The target is large ribosomal subunit protein bL21, with the sequence: MYAIIESGGKQYKVQEGSAINVEKLDAEVGTTVEISKVLLVGNDGKVTVGTPVVEGSKVVAKILEHGKAKKVIAFRYKPKKHVRVKKGHRQPYTKIAIESISI

The starting binder is a nanobody of 119 residues: QLQLVESGGGLVQPGGSLRLSCEASGFTFSSNAMYWYRQAPGKQRELVAFITASGGPNYADSVKGRFTISRDNAKNTVYLQMNSLRPEDTAIYYCAKNSSPRSGSKDYWGKGTPVTVSS

Co-folded model of the target and the binder:
């Protein structure tokens, strides 16, 4: 069984036992959260598609850590008149453990 | 009253094996994901492995292929089989369970079981 969840404007494919990085969540490390924005559930070849979410479904996840992604080097070419180039950007993230998917 | 009791730690040579156990009480063990963490001297506590209530395991990259997490719901026990141990595996190993989504709830931790890998 897998689900497509939405969190922080991004979508993720998850299974029970997955550990993934998502857009930062405002939950304390070590707590469990419920993700109700479940867009799709696949189970044994059957696909349930949400309109927009799969009603009655949820994904239970544990907050493992908060961090920042590896530095992304962004190249910006601009005329040599002035440059306020933002060097390196590290996107905040939250790592979560997927404990269960229920429908 | 919730309790998590780790055991099975000790001194072992590099390349050796240990099996850690964590006996749980005071909650419905079969409905909870279980976690193993470790903390080496001077380092932050890190996740080693977890296992879902349905038995789905997950491993940190540093231990994949060497460690195996398992559970026995009849004994309310989660295990960590550690093979091919290295000096960098030296740490205190902690068992934990998931927290409730209730406000203020946090992980419950055991006291830990020390593991030393040294020649």
């Amino acid at each position: 069984m897998y689900a497509i969840i939405e969190s922080g404007g991004k979508q993720y494919k998850v299974q029970e036992g997955s550990a993934i990085n998502v857009e930062k969540l405002d939950a304390e490390v070590g707590t469990t959260v419920e993700i109700s924005k479940v867009l799709l559930v696949g189970n044994d070849g059957k696909v349930t598609v949400g309109t927009p979410v799969v009603e009655g479904s949820k994904v239970v996840a544990k907050i493992l850590e908060h961090g920042k992604a590896k530095k992304v080097i962004a190249f910006r070419y601009k005329p040599k008149k002035h440059v306020r180039v933002k060097k390196g950007h590290r996107q905040p993230y939250t790592k979560i453990a997927i404990e269960s998917i229920s429908i | 009253q919730l309790q998590l009791v780790e055991s099975g730690g000790g001194l072992v040579q590099p390349g050796g094996s240990l099996r850690l156990s964590c006996e749980a009480s005071g909650f419905t063990f079969s409905s909870n994901a279980m976690y193993w963490y470790r903390q080496a001297p001077g380092k932050q506590r890190e996740l080693v492995a977890f296992i879902t209530a349905s038995g789905g395991p997950n491993y940190a990259d540093s231990v994949k292929g060497r460690f195996t997490i398992s559970r026995d719901n009849a004994k309310n026990t989660v295990y960590l089989q550690m093979n091919s141990l290295r000096p960098e595996d030296t740490a205190i190993y902690y068992c934990a369970k998931n927290s409730s989504p209730r406000s203020g709830s946090k992980d419950y931790w055991g006291k830990g079981t020390p593991v030393t890998v040294s020649s």

Residues are numbered sequentially along each chain, not by an antibody convention. All structures and outcomes here are computed predictions, untested by experiment.

The site lies mostly on strands of the target, where Lys62 and Glu99 offer opposite charges alongside the nonpolar Leu64 and Ala97. Tyr35, in the binder's first complementarity-determining region (CDR1), contacts all four. CDR2 reaches target Gly17 and the loop residue Glu16, while CDR3 meets target Gly30, Thr32, Lys62 and Glu99. Each variant is made from, and compared with, the best design so far, called the parent.

## Lys106Ser and Asp107Phe

The prediction for Lys106Ser with Asp107Phe, both in CDR3, is poorer binding. Asp107 forms a salt bridge with target Lys62, whereas phenylalanine lies against Lys62 and Gly30 without pairing the charge. Lys106 only grazes target Glu28 and Gly30, but serine removes a positive charge near that glutamate. Either loss could be responsible, and the starting design remains the parent.

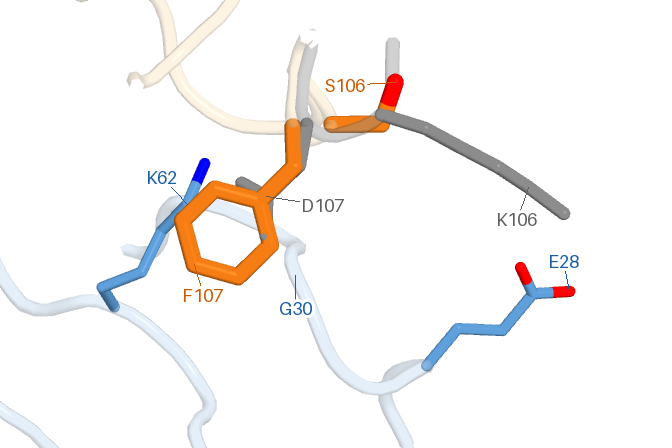
Asp107Phe and Lys106Ser, with old side chains in gray, new ones in orange, and target Glu28, Gly30 and Lys62 in blue. In every panel, a dashed line is a polar contact in that particular model; some don't hold up in repeat predictions, and the text doesn't count them.

## Ser54Arg and Ser99Lys

The Ser54Arg, Ser99Lys variant is predicted to bind more tightly than the parent. In CDR2, a hydrogen bond from Ser54 to target Glu16 gives way to a salt bridge and packing by the longer arginine. In CDR3, Lys99 forfeits serine's hydrogen bonds to target Gly30 and Thr32, although the backbone of binder Ser100 now bonds to Thr32. The charge pair is a plausible source of the gain, but neither mutation is isolated. Both are carried forward.

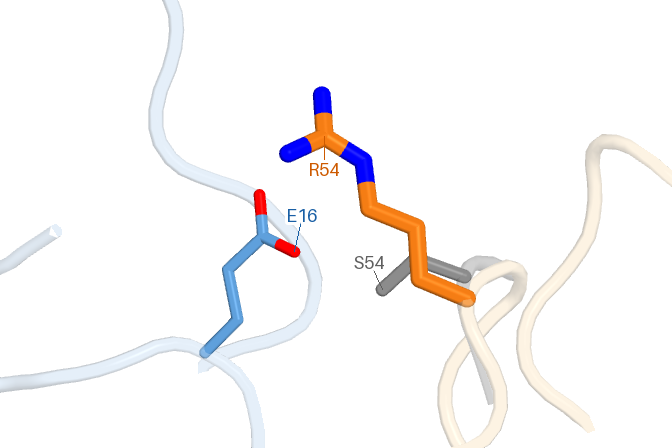
Ser54Arg beside target Glu16.

## Asn58Gln and Gly104Tyr

With Asn58Gln and Gly104Tyr, computed binding comes out far weaker than for the parent. Asn58 in CDR2 hydrogen-bonds to the backbone of target Gly17, and Gly104 in CDR3 pairs backbone to backbone with target Thr32. A longer amide or a bulky ring might disturb such close contacts, but the variant cannot be placed reliably on the target, so the cause is uncertain.

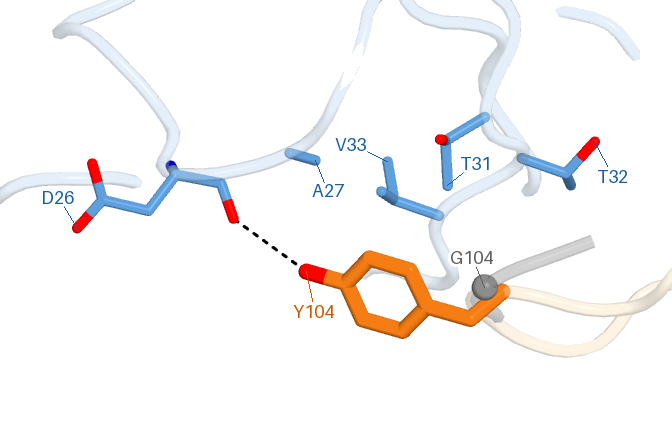
Gly104Tyr with target Asp26, Ala27, Thr31, Thr32 and Val33.

## Ser105Leu

The Ser105Leu variant is expected to bind the target less well. The backbone hydrogen bond between this CDR3 position and target Thr32 disappears, and leucine finds no lasting contact in exchange. Binder Asn98 and Ser100 also lose their bonds to Thr32, which suggests that the larger side chain changes how the loop lies against the strand.

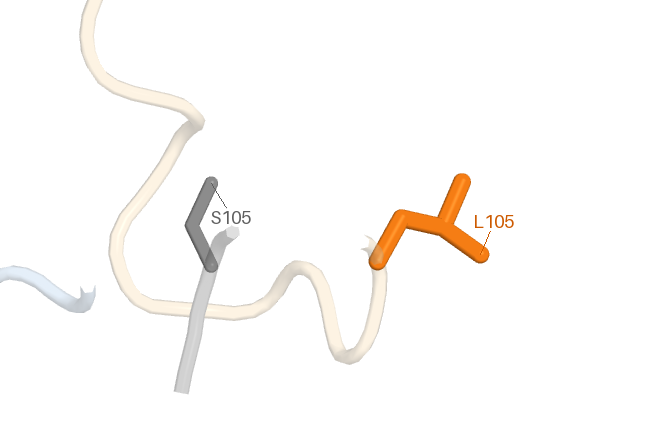
Ser105Leu, with the parent superimposed on the variant's pose.

## Arg54Ser and Asn98Pro

In silico, Arg54Ser with Asn98Pro should lower affinity. Position 54 falls back from a salt bridge to a hydrogen bond with target Glu16. In CDR3, Asn98 hydrogen-bonds to target Thr32 and Glu99 and rests against Lys62, while proline, which has no donor, merely brushes Glu99. Both mutations weaken polar contacts, and both may contribute.

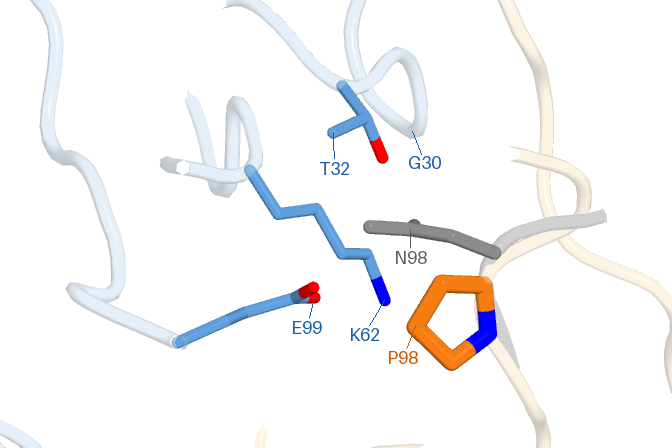
Asn98Pro among target Gly30, Thr32, Lys62 and Glu99.

## Asn98Tyr and Arg102Gly

For Asn98Tyr with Arg102Gly, the predicted result is much poorer binding. Tyr98 packs against target Gly30 and Lys62 but reproduces neither of the amide's bonds to Thr32 and Glu99. Arg102 has little direct contact to lose, though glycine may loosen CDR3, where Ser100 and Ser103 give up backbone bonds to the target. The two effects cannot be separated.

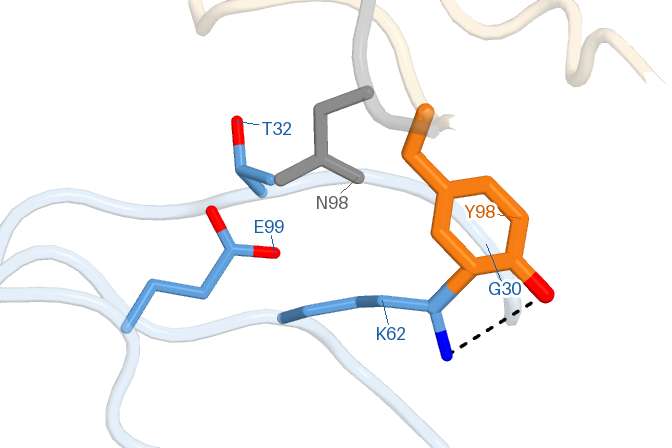
Asn98Tyr with target Gly30, Thr32, Lys62 and Glu99.

## Ser31Arg and Asn98Pro

The Ser31Arg, Asn98Pro variant is modelled as binding less tightly than the parent. Position 31, in CDR1, makes no persistent contact as either residue. Pro98 sits against target Glu99 without hydrogen-bonding to it, and binder Ser100 and Ser103 lose their bonds to target Thr32 and Glu34. The contacts point toward the proline, although an indirect effect of Arg31 is not excluded.

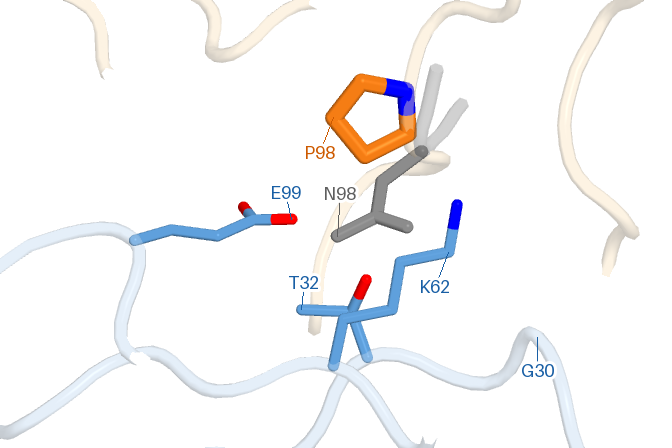
Asn98Pro beside target Gly30, Thr32, Lys62 and Glu99.

## Ser103Asn and Asp107Trp

With Ser103Asn and Asp107Trp, predicted binding is far weaker than the parent's. Asn103 lacks the hydrogen bonds that serine makes with target Glu34. Trp107 still touches target Gly30, but loses the backbone bond to it and all of aspartate's contact with Lys62, including the salt bridge. The disturbance seems to spread beyond these two CDR3 positions, since binder Tyr35 and Asn98 also lose contacts with target Glu99.

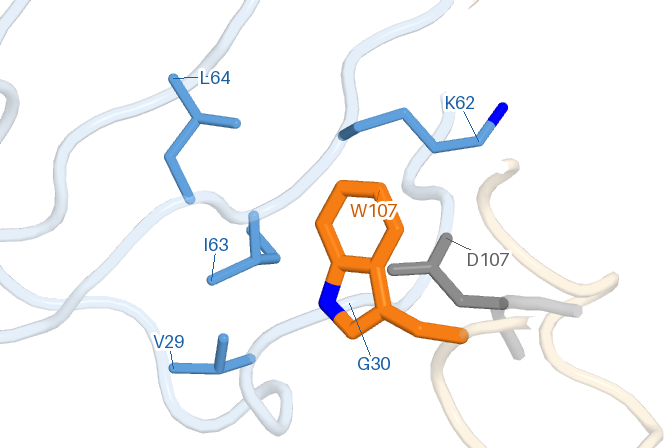
Asp107Trp with target Val29, Gly30, Lys62, Ile63 and Leu64.

## Tyr35His

The Tyr35His variant is expected to bind worse. Tyr35 packs against target Lys62, Ala97 and Glu99 and hydrogen-bonds to Glu99. Histidine keeps the hydrogen bond but packs only against Lys62, and binder Asn98 and Asp107 shed contacts as well. A polar group alone is apparently not enough here: the larger ring seems to fill this part of the site better.

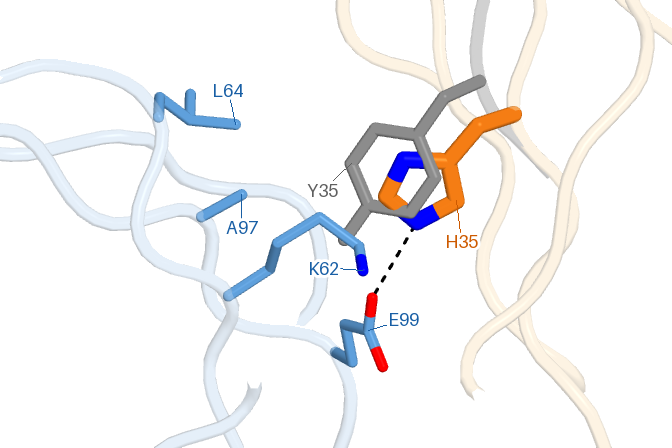
Tyr35His among target Lys62, Leu64, Ala97 and Glu99.

## Pro101Ser and Lys106Asn

By computation, Pro101Ser with Lys106Asn should reduce affinity. Ser101 gains a hydrogen bond to the backbone of target Thr32, which proline only skims. Lys106, however, forms a salt bridge with target Glu28 in this parent, and asparagine makes no stable contact. Loss of that charge pair, or of proline's restraint on CDR3, may outweigh the new bond.

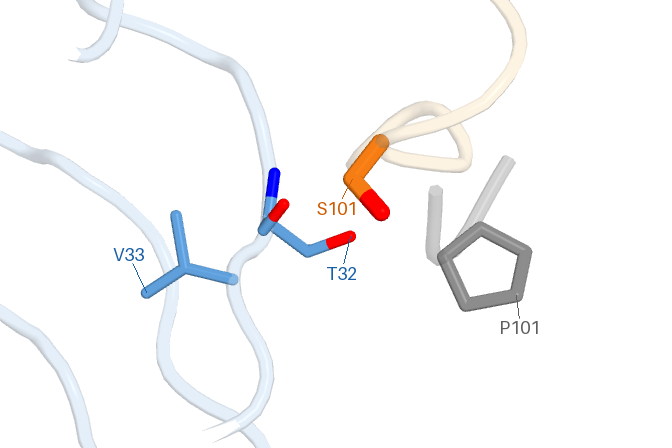
Pro101Ser near target Thr32 and Val33, with the parent overlaid on the variant's pose.

## Phe50Leu and Arg54Glu

The prediction for Phe50Leu with Arg54Glu, both in CDR2, is much poorer binding. In the parent, Phe50 covers target Gly17 and Ala97, and Arg54 pairs with target Glu16. Leucine offers less surface, and a glutamate would be expected to repel Glu16. These are chemical inferences only, as the variant yields no trustworthy bound structure.

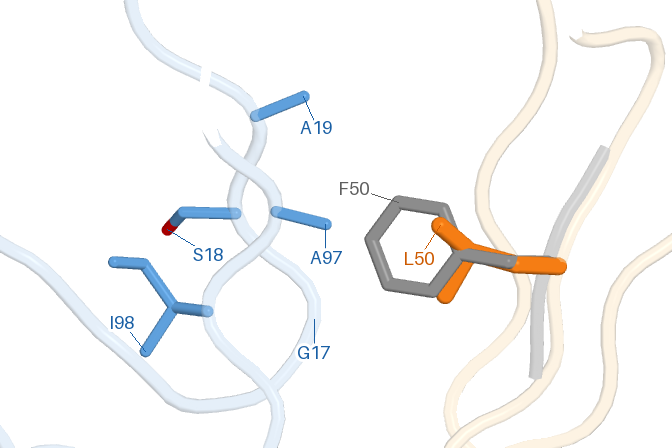
Phe50Leu superimposed on the parent's pose, with target Gly17, Ser18, Ala19, Ala97 and Ile98.

## Ser103Pro

The Ser103Pro variant is predicted to bind more tightly than the parent. Proline replaces serine's hydrogen bonds to target Glu34 with packing against that residue, and the flanking backbones of binder Arg102 and Gly104 gain bonds to target Thr32. Binder Tyr35 and Asn98 lose some contacts in the exchange. The ring may compensate by holding CDR3 in a shape suited to the strand. This variant becomes the parent.

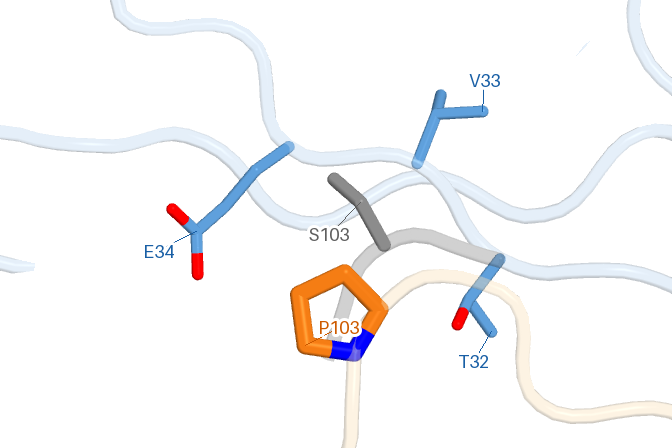
Ser103Pro alongside target Thr32, Val33 and Glu34.

## Pro57Ala and Asp107Phe

With Pro57Ala and Asp107Phe, computed binding comes out stronger than for the parent. Position 57, in CDR2, only grazes target Gly17 before and after. Phe107 trades the salt bridge with target Lys62 for packing against it and stays in touch with Gly30, while binder Asn98 and the Ser105 backbone gain contacts with that lysine.

An aromatic ring can suit a glycine surface and the hydrocarbon stem of a lysine. Yet Asp107Phe fares worse when paired with Lys106Ser in the starting design, so the accompanying mutation or the surrounding loop probably matters. Both Ala57 and Phe107 are carried forward.

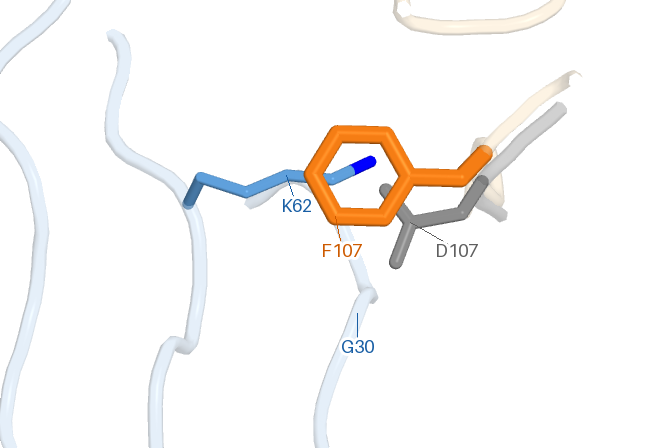
Asp107Phe with target Gly30 and Lys62.

## Ser105Val and Lys106Glu

The Ser105Val, Lys106Glu variant is expected to bind far worse. The backbone of Ser105 hydrogen-bonds to target Thr32 and Lys62, whereas valine makes only glancing contacts. Lys106 pairs with target Glu28 and lies against Thr31, and glutamate instead brings a like charge close to Glu28. Repulsion and lost backbone pairing may well act together.

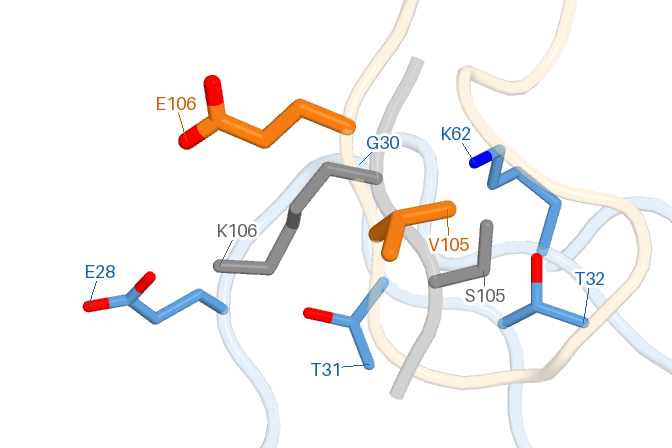
Ser105Val and Lys106Glu with target Glu28, Gly30, Thr31, Thr32 and Lys62.

## Thr52Arg

In silico, Thr52Arg should lower affinity sharply. The compact Thr52 of CDR2 fits against target Glu16 and Glu99. Arginine might seem a natural partner for these acids, but it bridges to neither and lies on target Gly17. Binder Ala33 and Tyr35 lose their packing on target Glu99, and binder Tyr37 picks up target Val29 and Leu64. The long side chain apparently lacks room and shifts the binder on the site.

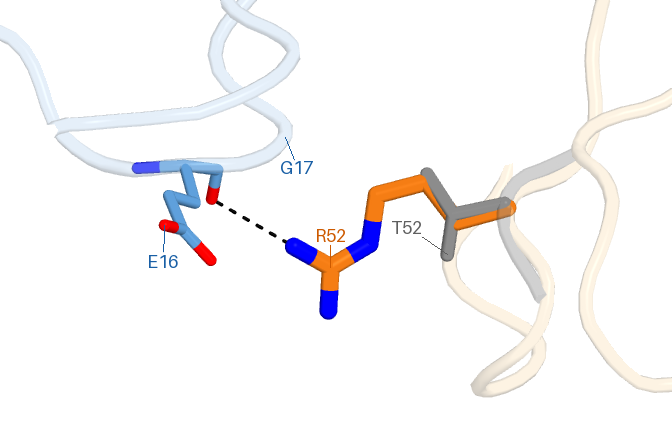
Thr52Arg near target Glu16 and Gly17, with the parent superimposed on the variant's pose.

## Asn98Pro

For Asn98Pro alone, the predicted result is poorer binding. Proline preserves packing against target Lys62 but removes the hydrogen bonds to Thr32, Lys62 and Glu99. A new backbone bond from binder Lys106 to target Lys62 evidently does not make up for them. This isolates a cost that could only be suspected in the earlier pairs containing Pro98.

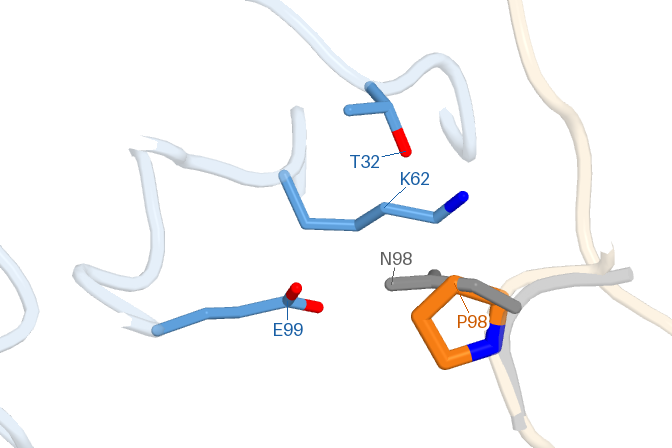
Asn98Pro with target Thr32, Lys62 and Glu99.

## Arg54Phe and Ser105Tyr

The Arg54Phe, Ser105Tyr variant is modelled as binding far less tightly than the parent. Phenylalanine cannot form arginine's salt bridge with target Glu16, and tyrosine adds bulk where the CDR3 backbone pairs with target Thr32. Either could be disruptive, but the variant's placement is too uncertain for its contacts to be read.

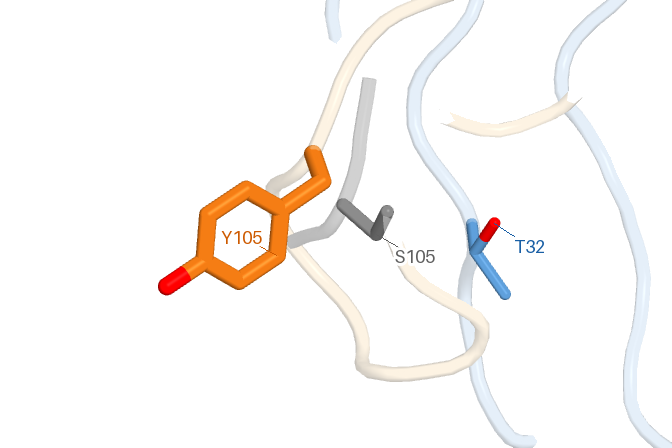
Ser105Tyr beside target Thr32.

## Gly56His

With Gly56His, predicted binding is about equal to the parent's. Gly56, in CDR2, lightly touches target Glu16 and Gly17, and histidine adds packing against Glu16. The position seems to have room for a ring without profiting from it, and the mutation is not retained.

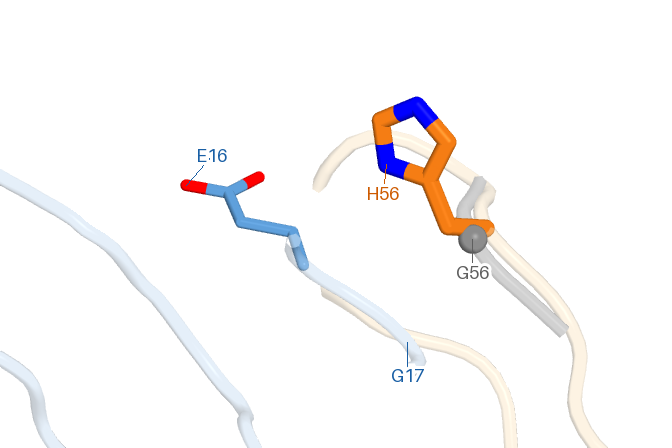
Gly56His near target Glu16 and Gly17.

## Asn58Gln and Ser105Asp

The Asn58Gln, Ser105Asp variant is expected to bind much worse. Glutamine lengthens the side chain that bonds to the backbone of target Gly17, and aspartate puts a charge into the segment paired with target Thr32. No dependable bound structure emerges to explain the result. Both variants containing Gln58 fare badly, but each also alters CDR3, so its own effect is unknown.

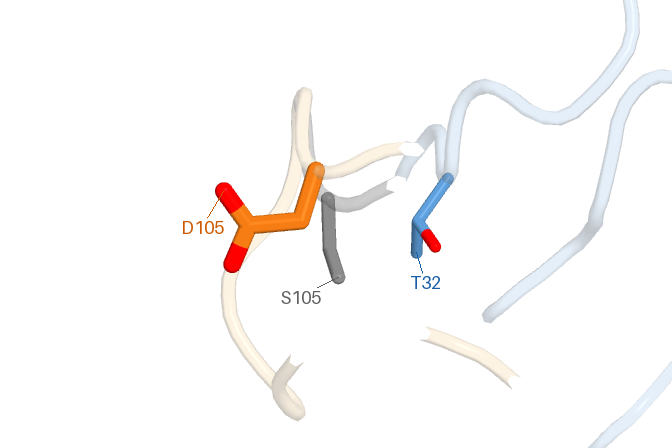
Ser105Asp with target Thr32.

## The resulting design and its site

The best design overall is the variant made by adding Pro57Ala and Asp107Phe to Ser54Arg, Ser99Lys and Ser103Pro. It is predicted to bind far better than the starting nanobody, and its interface is modelled with confidence.

Its sequence is: QLQLVESGGGLVQPGGSLRLSCEASGFTFSSNAMYWYRQAPGKQRELVAFITARGGANYADSVKGRFTISRDNAKNTVYLQMNSLRPEDTAIYYCAKNKSPRPGSKFYWGKGTPVTVSS

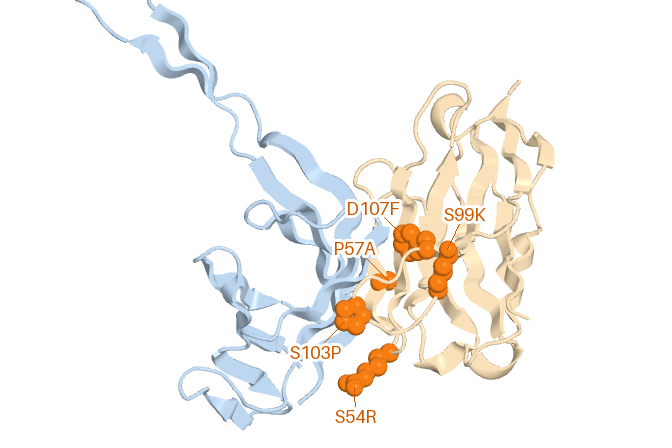
The whole final complex, with the target in pale blue, the binder in pale orange and the side chains that differ from the start as orange spheres.

At the centre of the site, the predictions favor side chains that both pack and hydrogen-bond. Binder Tyr35 and Asn98 engage target Lys62 and Glu99 in this way, and every variant replacing either has weaker predicted binding. Around them, binder Ala33, Leu47 and Phe50 supply nonpolar contact, and position 52 does much better with compact threonine than with arginine.

At the acidic loops, the favored designs supply positive charge, with binder Arg54 facing target Glu16 and binder Lys106 facing target Glu28. Variants that remove or reverse these charges all do worse, though always in company with a second mutation. Binder Asn58 offers a short amide to the backbone of target Gly17, and its importance carries the same caveat.

Along the target strand bearing Thr32, the predictions favor a CDR3 that can lay its backbone close, with proline at 103 and the small Gly104 and Ser105 following it. Binder position 107 can meet target Lys62 with either an aspartate or, in the right setting, a phenylalanine. The changes to avoid are added bulk at binder positions 52, 104 and 105, negative charge facing the target's glutamates, and loss of the hydrogen-bonding amide at position 98.